User: The target is the HTH-type transcriptional regulator immR from Bacillota: MYKRIRDLREDRDLTQKNMGEILNCSQRIYSNYECGDVDIPTQILIKLAEFHNTSVDYLLDLTDDKRPYSRKRNSST

The starting antibody Fv, numbered sequentially along each chain, is: VH: QVQLVESGGGVVRPGRSLRLSCAASGFTISDHHMNWVRQAPGKGLEWVAYINKEDGVTYYRDSVKGRFTISRDDSKNTLYLQMNSLRTEDTAVYYCAREAIGTGSSWYDAYGLDVWGLGTTVTVSS VL: DIVMTQSPLSLSVTPGEPASISCRSSQSLLLYENLNFLDWYLQKPGHSPQLLIYLASNRYSGVPDRFSGSGSGTEYTLKISRVEAEDVGVYYCMQHLQDLLTFGQGTKLEIK

Co-folded model of the target and the binder:
Amino acid sequence: MYKRIRDLREDRDLTQKNMGEILNCSQRIYSNYECGDVDIPTQILIKLAEFHNTSVDYLLDLTDDKRPYSRKRNSST
Amino acid sequence: QVQLVESGGGVVRPGRSLRLSCAASGFTISDHHMNWVRQAPGKGLEWVAYINKEDGVTYYRDSVKGRFTISRDDSKNTLYLQMNSLRTEDTAVYYCAREAIGTGSSWYDAYGLDVWGLGTTVTVSS
Amino acid sequence: DIVMTQSPLSLSVTPGEPASISCRSSQSLLLYENLNFLDWYLQKPGHSPQLLIYLASNRYSGVPDRFSGSGSGTEYTLKISRVEAEDVGVYYCMQHLQDLLTFGQGTKLEIK
């Protein structure tokens, strides 16, 4: 279970289906990522950090600082 | 051993109801997304219904929406399909199917309908 | 709904020879760079379906290495390098990118 990812979603009153729509996947795929039943792809972690305006480190419980870090812009979008 | 066994099929007239059961053994049913898939005689596979493992949210194919209800009883480790207002086009073998999950700290994604039951036959005829 | 179209619908193969089955989706099944939400299933005569390939190219546990999957986006292929008698049955592709799952119409494999 990725508790911070779940907490961020619930704090914004979003469903797993809403998150699936944001991430362009089904809610069943998102549910597996959030509950830790499969590894989260790096690109999904990046989009979650962008959507929640936080860092990947915060999402993964590696820091208590919710603020996003300064980011380099990749050429891909 | 991991197993799914369906029951509750039969022969009924149009407009009647049946309740299908799918008993799970060797795993906890609430750890997995669960599905019903059907196959009309001589035809291909057709997905019917889904239930989410965490919050119990359900989805249905359009042709059964409002008539069929998927549900789960965790204390009995059993999946159900309540089928109301049955039509001749609902005639099929009905399978329950488990969605895969990762095992422990696995580094791979777990996907697909990895365990299927043996099927139970529903015949709707006048 | 995402429509899945298989070709051929029927295939007759001499034992020991290769077989190839195609699956086309009406929308891309690719999520980001490399996750293709396409599975292959085999239904042997008189049996329930069984998972062969998940995420387009990954063999499920216990599936012989003569089965391989490939493709991306909207086009996918299942190959059997050397067909054996036990490979007889109907092969289905299925997408699970969307909430509503859809199967291809099936490809019947026979031995001639």

Expert: All structures and binding outcomes here are computed predictions, not experimental measurements.

User: Verdict on light Tyr32Val?

Expert: Predicted to be beneficial. In CDR-L1, the tyrosine hydrogen-bonds to the target's Leu23 backbone and rests against Gln43, Ile44 and Lys47. Valine gives up Leu23 and Lys47 but reaches target Pro41, while light Leu31 gains target Ile44 and light Leu97 gains target Cys25. A compact nonpolar side chain may let its neighbours settle closer. This mutant becomes the parent sequence.

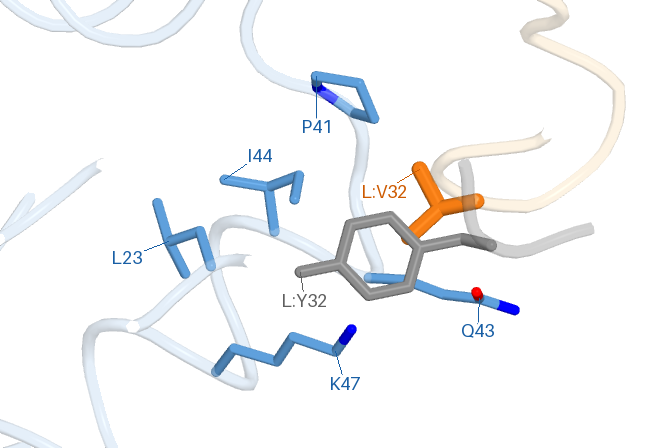
Light Tyr32Val, with the old side chain gray, the new one orange, and target Leu23, Pro41, Gln43, Ile44 and Lys47 blue. Only one of the repeated predictions is pictured each time, with dashes for its possible hydrogen bonds; a bond that most other predictions lack is treated as absent in the text.

User: Is it true that light Phe37Tyr with light Leu97Asn would leave binding unaffected?

Expert: No, predicted binding drops. Tyr37 in CDR-L1 still meets target Ile29 and adds a hydrogen bond to target Tyr33. In CDR-L3, however, Asn97 loses the leucine's contact with target Cys25 and its backbone bond to Ser26. Light Leu31 also leaves target Ile44. Poorer nonpolar packing may outweigh the new bond, though neither mutation can be blamed alone.

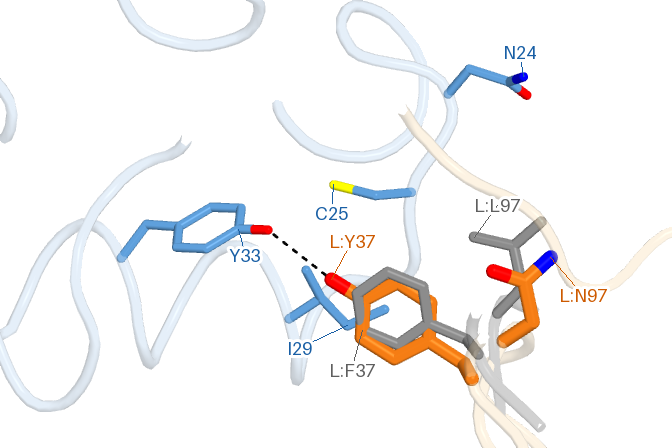
Light Phe37Tyr and Leu97Asn beside target Asn24, Cys25, Ile29 and Tyr33.

User: Can you tell me how binding shifts, if at all, with light His96Asn?

Expert: It isn't predicted to shift. Either side chain at this CDR-L3 position only grazes target Ser26 and Ile29, so little seems to be at stake. The parent sequence stays.

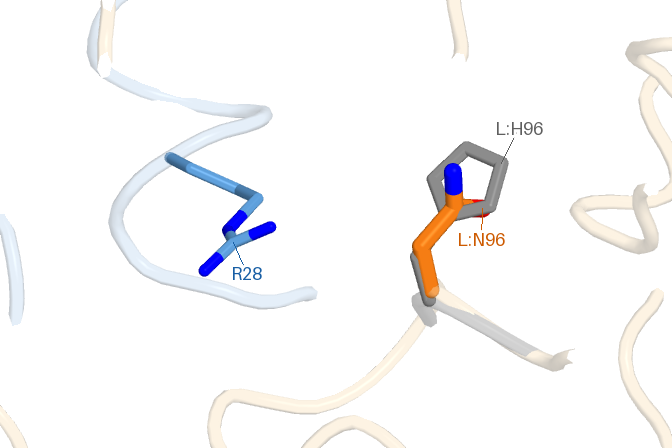
Light His96Asn near target Arg28.

User: Verdict on heavy Asn52Pro with heavy Glu54Arg?

Expert: Neutral in the prediction, so neither is kept. In CDR-H2, Pro52 lacks the asparagine's hydrogen bond to target Gln16. Arg54 finds no lasting contact, losing the glutamate's salt bridge to target Arg6 but also its closeness to the like-charged Glu34. Heavy Asp55 takes over the bridge to Arg6, which may compensate.

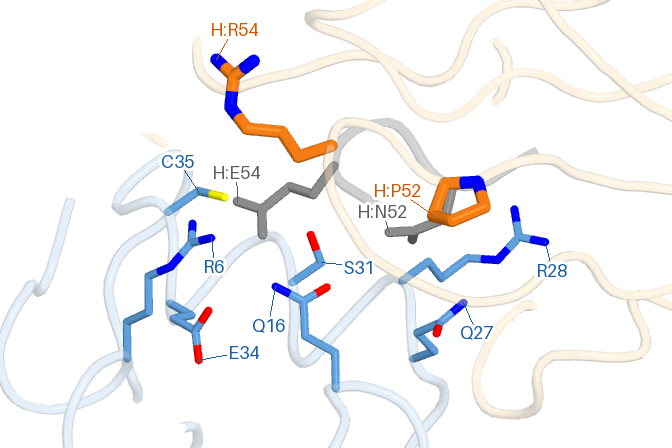
Heavy Asn52Pro and Glu54Arg with target residues including Arg6, Gln16, Gln27 and Glu34.

User: Is it true that light Val32Ala would leave binding unaffected?

Expert: Yes, modelled binding is essentially unaffected. Alanine keeps target Gln43 but no longer reaches Pro41 or Ile44, suggesting that being small and nonpolar matters more here than those contacts do. Valine stays.

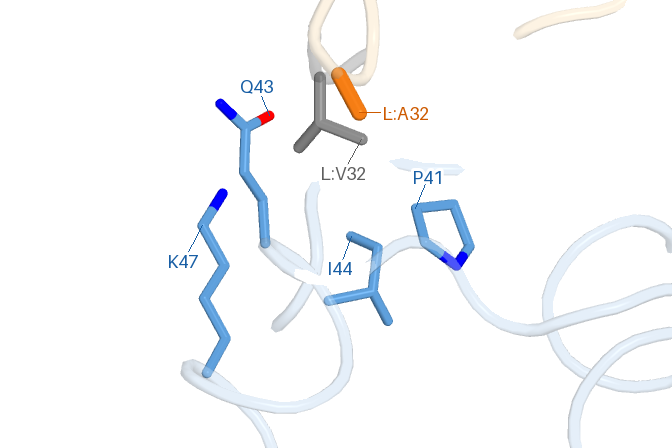
Light Val32Ala beside target Pro41, Gln43, Ile44 and Lys47.

User: How does binding shift, if at all, with light Leu31Ile?

Expert: It is predicted to shift downward. This CDR-L1 leucine lies against target Cys25 and Ile44, whereas isoleucine touches Cys25 and Ile29. The two are similarly hydrophobic, so shape is the likely cause: branching nearer the backbone may put Ile44 out of reach.

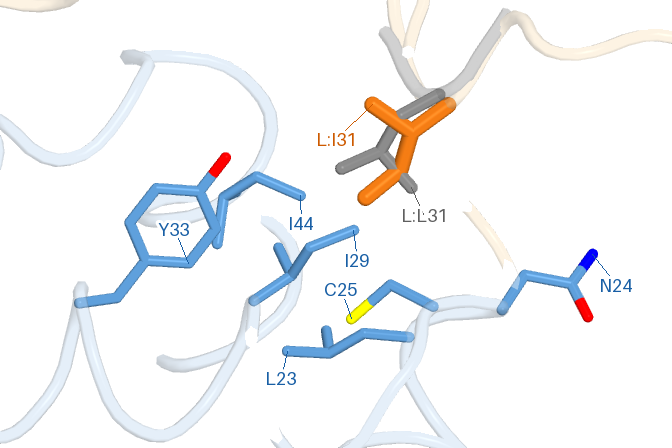
Light Leu31Ile among target residues including Cys25, Ile29 and Ile44.

User: Verdict on light Asp99Asn with light Leu101Gln?

Expert: Computed to be neutral. In CDR-L3, Asn99 loses the salt bridge to target Lys17 but still touches Ser26 and bonds to the Gln27 backbone. Gln101 gives up most of the leucine's contact with target Arg28. New hydrogen bonds, from light His96 to target Arg28 and heavy Glu99 to target Asn32, may offset the losses. Neither mutation is carried forward.

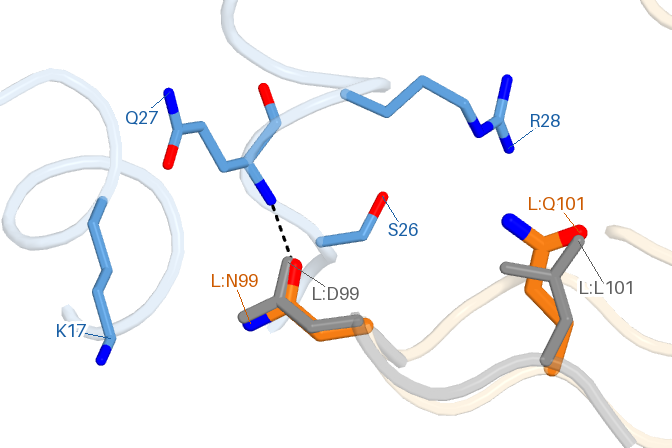
Light Asp99Asn and Leu101Gln with target Lys17, Ser26, Gln27 and Arg28.

User: Is it true that heavy Val57Thr would leave binding unaffected?

Expert: No, binding is expected to rise. Valine at this CDR-H2 position has no stable target contact, while threonine sits against target Gln27, its hydroxyl plausibly suiting that polar surface. Heavy Tyr50 gains a hydrogen bond to the target's Arg28 backbone and heavy Glu54 settles against target Gln16 and Ser31, although light Asp99 loses its bridge to target Lys17. Thr57 joins the parent sequence.

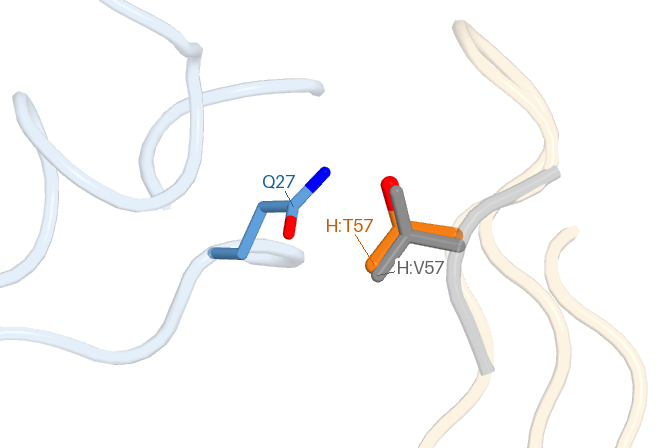
Heavy Val57Thr beside target Gln27.

User: Could you tell me how binding shifts, if at all, with heavy Glu54Asp plus heavy Asp109Tyr?

Expert: Predicted binding doesn't shift. The shorter Asp54 retains the salt bridge to target Arg6 and the hydrogen bond to Gln16, but loses packing against Gln16 and Ser31. In CDR-H3, Asp109 has no regular partner and tyrosine merely brushes target Val38 and Asp39. The parent sequence is unchanged.

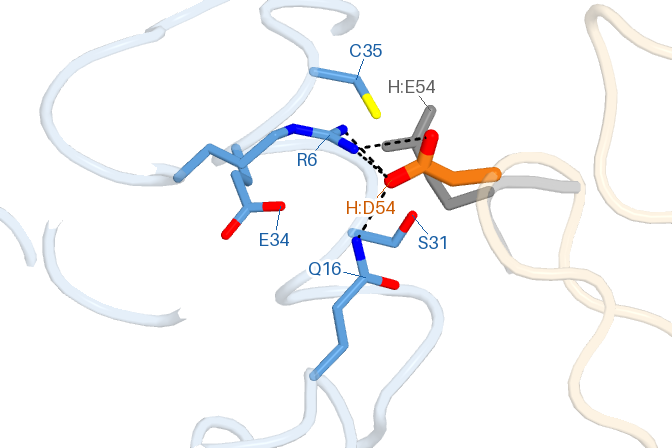
Heavy Glu54Asp with target Arg6, Gln16, Ser31, Glu34 and Cys35.

User: Verdict on light Val32Asn?

Expert: Detrimental, as modelled. Asparagine still touches target Gln43 and Ile44 but loses Pro41. Alanine loses Pro41 without penalty, so the likelier trouble is a polar amide unsettling a largely nonpolar patch: light Leu31 parts from target Ile44, and light Glu33 no longer rests on target Gln43.

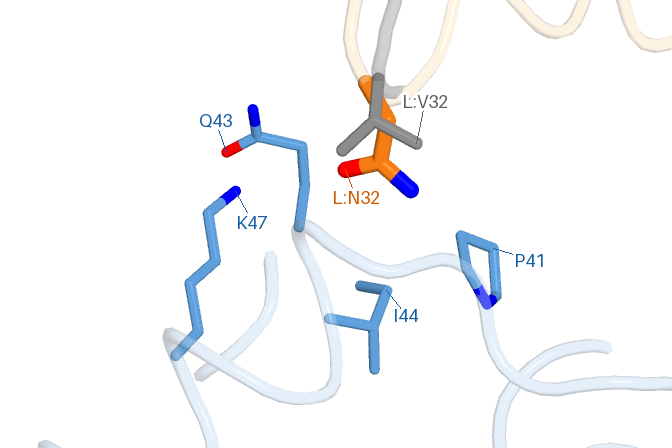
Light Val32Asn beside target Pro41, Gln43, Ile44 and Lys47.

User: Is it true that heavy Tyr108Glu with light His96Gly would leave binding unaffected?

Expert: Yes, essentially unaffected in the prediction. Neither residue at heavy 108, in CDR-H3, holds a target contact. At light 96, a backbone hydrogen bond moves from target Ser26 to Arg28. Both original side chains appear dispensable, though the parent sequence keeps them.

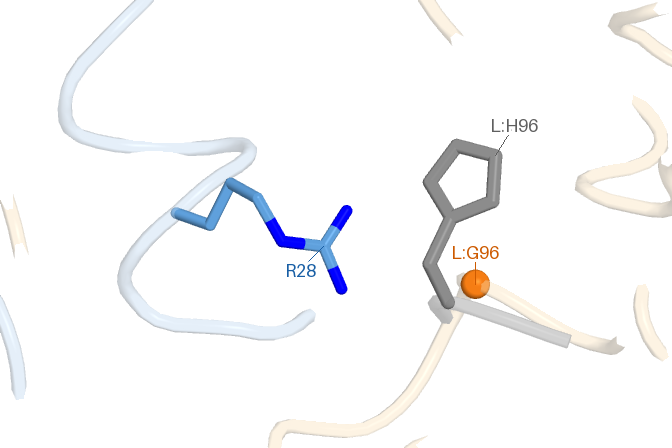
Light His96Gly near target Arg28.

User: How does binding shift, if at all, with heavy Asn35Tyr?

Expert: Computed binding shifts downward. Both residues hydrogen-bond to target Arg28 from CDR-H1, but the surrounding network rearranges. Heavy Tyr50 loses its bond to the Arg28 backbone and, with heavy Asn52, bonds to target Gln27. Heavy Glu99 replaces heavy Lys53 as a partner of target Asn32. The bulky ring may crowd its neighbours, though these exchanges don't clearly explain the drop.

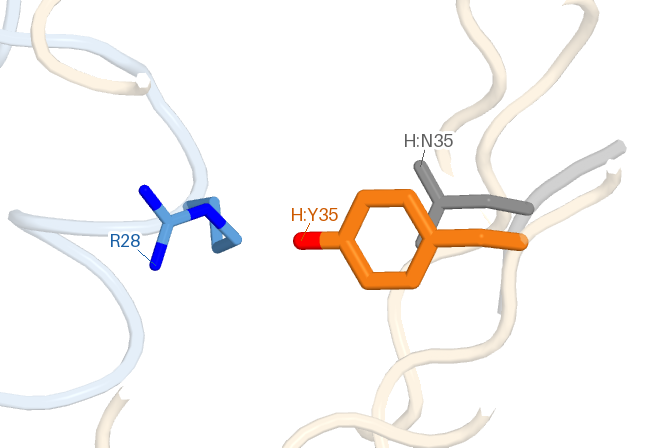
Heavy Asn35Tyr beside target Arg28.

User: Verdict on heavy Glu54Asp with heavy Trp107Tyr?

Expert: Beneficial in the prediction, and both enter the parent sequence. Asp54 again keeps its bonds to target Arg6 and Gln16, while Tyr107 in CDR-H3, like tryptophan, only skims target Asp39. Farther away, light Glu33 gains hydrogen bonds to the backbone of target Thr42 and Gln43, and heavy Ile101 leaves target Asp37. The local contacts don't explain the gain, and neither mutation appears alone, so the credit stays with the pair.

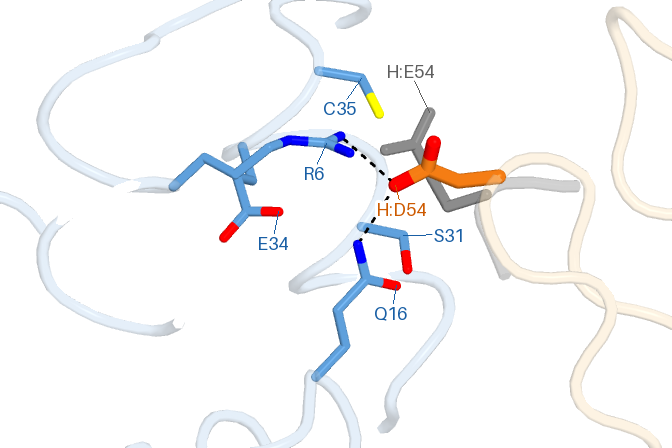
Heavy Glu54Asp among target Arg6, Gln16, Ser31, Glu34 and Cys35.

User: Is it true that light His96Asn would leave binding unaffected in this parent sequence?

Expert: Yes, predicted binding is again about the same. Asparagine loses the histidine's backbone bond to target Ser26 and makes only glancing contacts, but light Leu97 adds a backbone bond to Ser26, possibly filling the gap. Histidine stays.

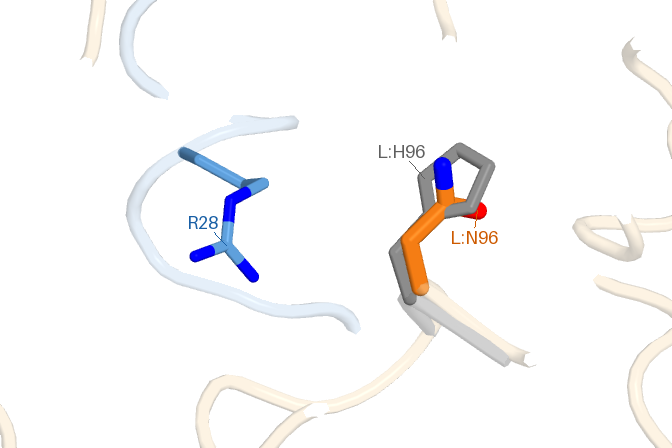
Light His96Asn shown with target Arg28.

User: Can you tell me how binding shifts, if at all, with heavy Tyr108Glu alone?

Expert: No shift is predicted. Neither side chain engages the target consistently. Heavy Gly104 and Ser106 gain backbone bonds to target Asp37 and Asp39, and heavy Tyr107 meets target Pro41, but light Glu33 loses its bonds to the target backbone. These changes may cancel, and the mutation isn't kept.

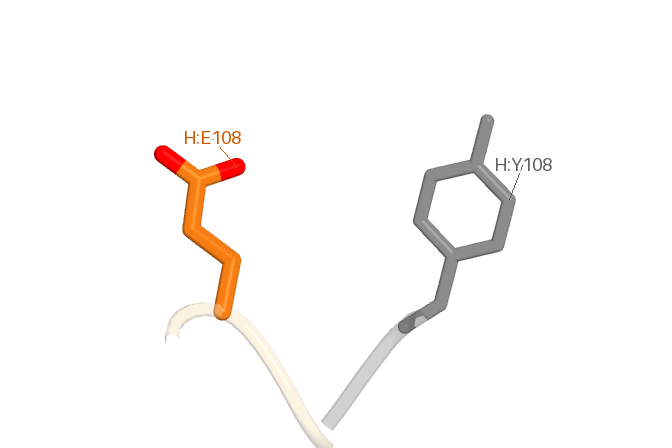
Heavy Tyr108Glu, with the old binder overlaid on the new pose and no target residue close enough to draw.

User: Verdict on light Val32Met?

Expert: Predicted to be detrimental. Methionine keeps target Gln43 and Ile44 but trades Pro41 for Lys47, resembling the original tyrosine. Light Leu31 loses target Ile44, and light Glu33 loses its bonds to the backbone of target Thr42 and Gln43. A long side chain, even a nonpolar one, seems to hold the loop away.

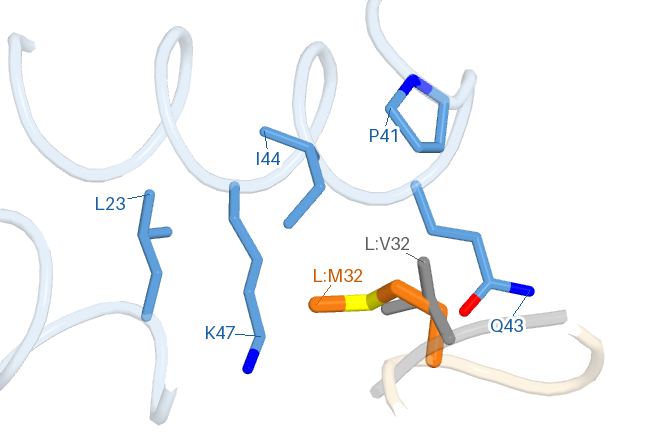
Light Val32Met with target Leu23, Pro41, Gln43, Ile44 and Lys47.

User: Which mutant is best overall?

Expert: The one carrying light Tyr32Val and heavy Val57Thr, Glu54Asp and Trp107Tyr, which is predicted to bind far better than the start and has a confidently modelled interface.

Its sequence is: VH: QVQLVESGGGVVRPGRSLRLSCAASGFTISDHHMNWVRQAPGKGLEWVAYINKDDGTTYYRDSVKGRFTISRDDSKNTLYLQMNSLRTEDTAVYYCAREAIGTGSSYYDAYGLDVWGLGTTVTVSS VL: DIVMTQSPLSLSVTPGEPASISCRSSQSLLLVENLNFLDWYLQKPGHSPQLLIYLASNRYSGVPDRFSGSGSGTEYTLKISRVEAEDVGVYYCMQHLQDLLTFGQGTKLEIK

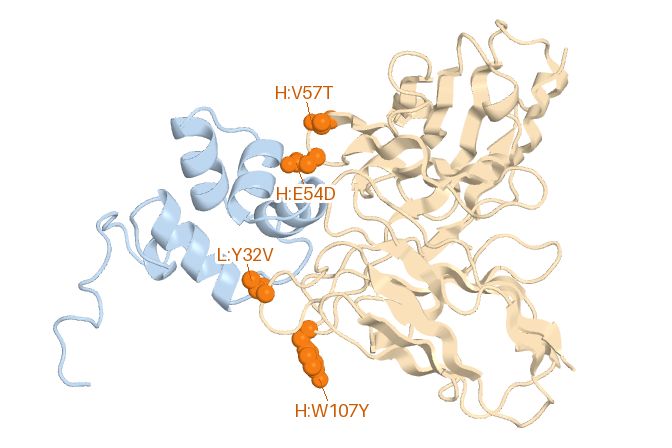
The whole final complex, with the target pale blue, the binder pale orange and the side chains that differ from the start as orange spheres.

User: What does this target want from a binder?

Expert: The predictions favor close nonpolar packing from the light chain: Leu31 on target Cys25 and Ile44, Leu35 on target Pro41, Phe37 on target Ile29, and Leu97 on target Cys25. Light 32 does best small and nonpolar, as valine or alanine. With tyrosine, methionine or asparagine there, light Leu31 is off target Ile44 and predicted binding is weaker.

From the heavy chain, they favor a polar network. Asn35, Tyr50, His33 and the acidic Glu99 surround target Arg28, Lys53 pairs with target Asp37, a CDR-H2 acid meets target Arg6, and the small, polar Thr57 lies against target Gln27. Heavy Asp54 and Tyr107 are favored as a pair, while light 96 and heavy 108 tolerate the replacements tried.

The predictions argue against long or polar side chains at light 32, isoleucine at light 31, tyrosine at heavy 35, and light Tyr37 combined with Asn97. An added hydrogen bond is no guarantee of gain when existing packing is lost.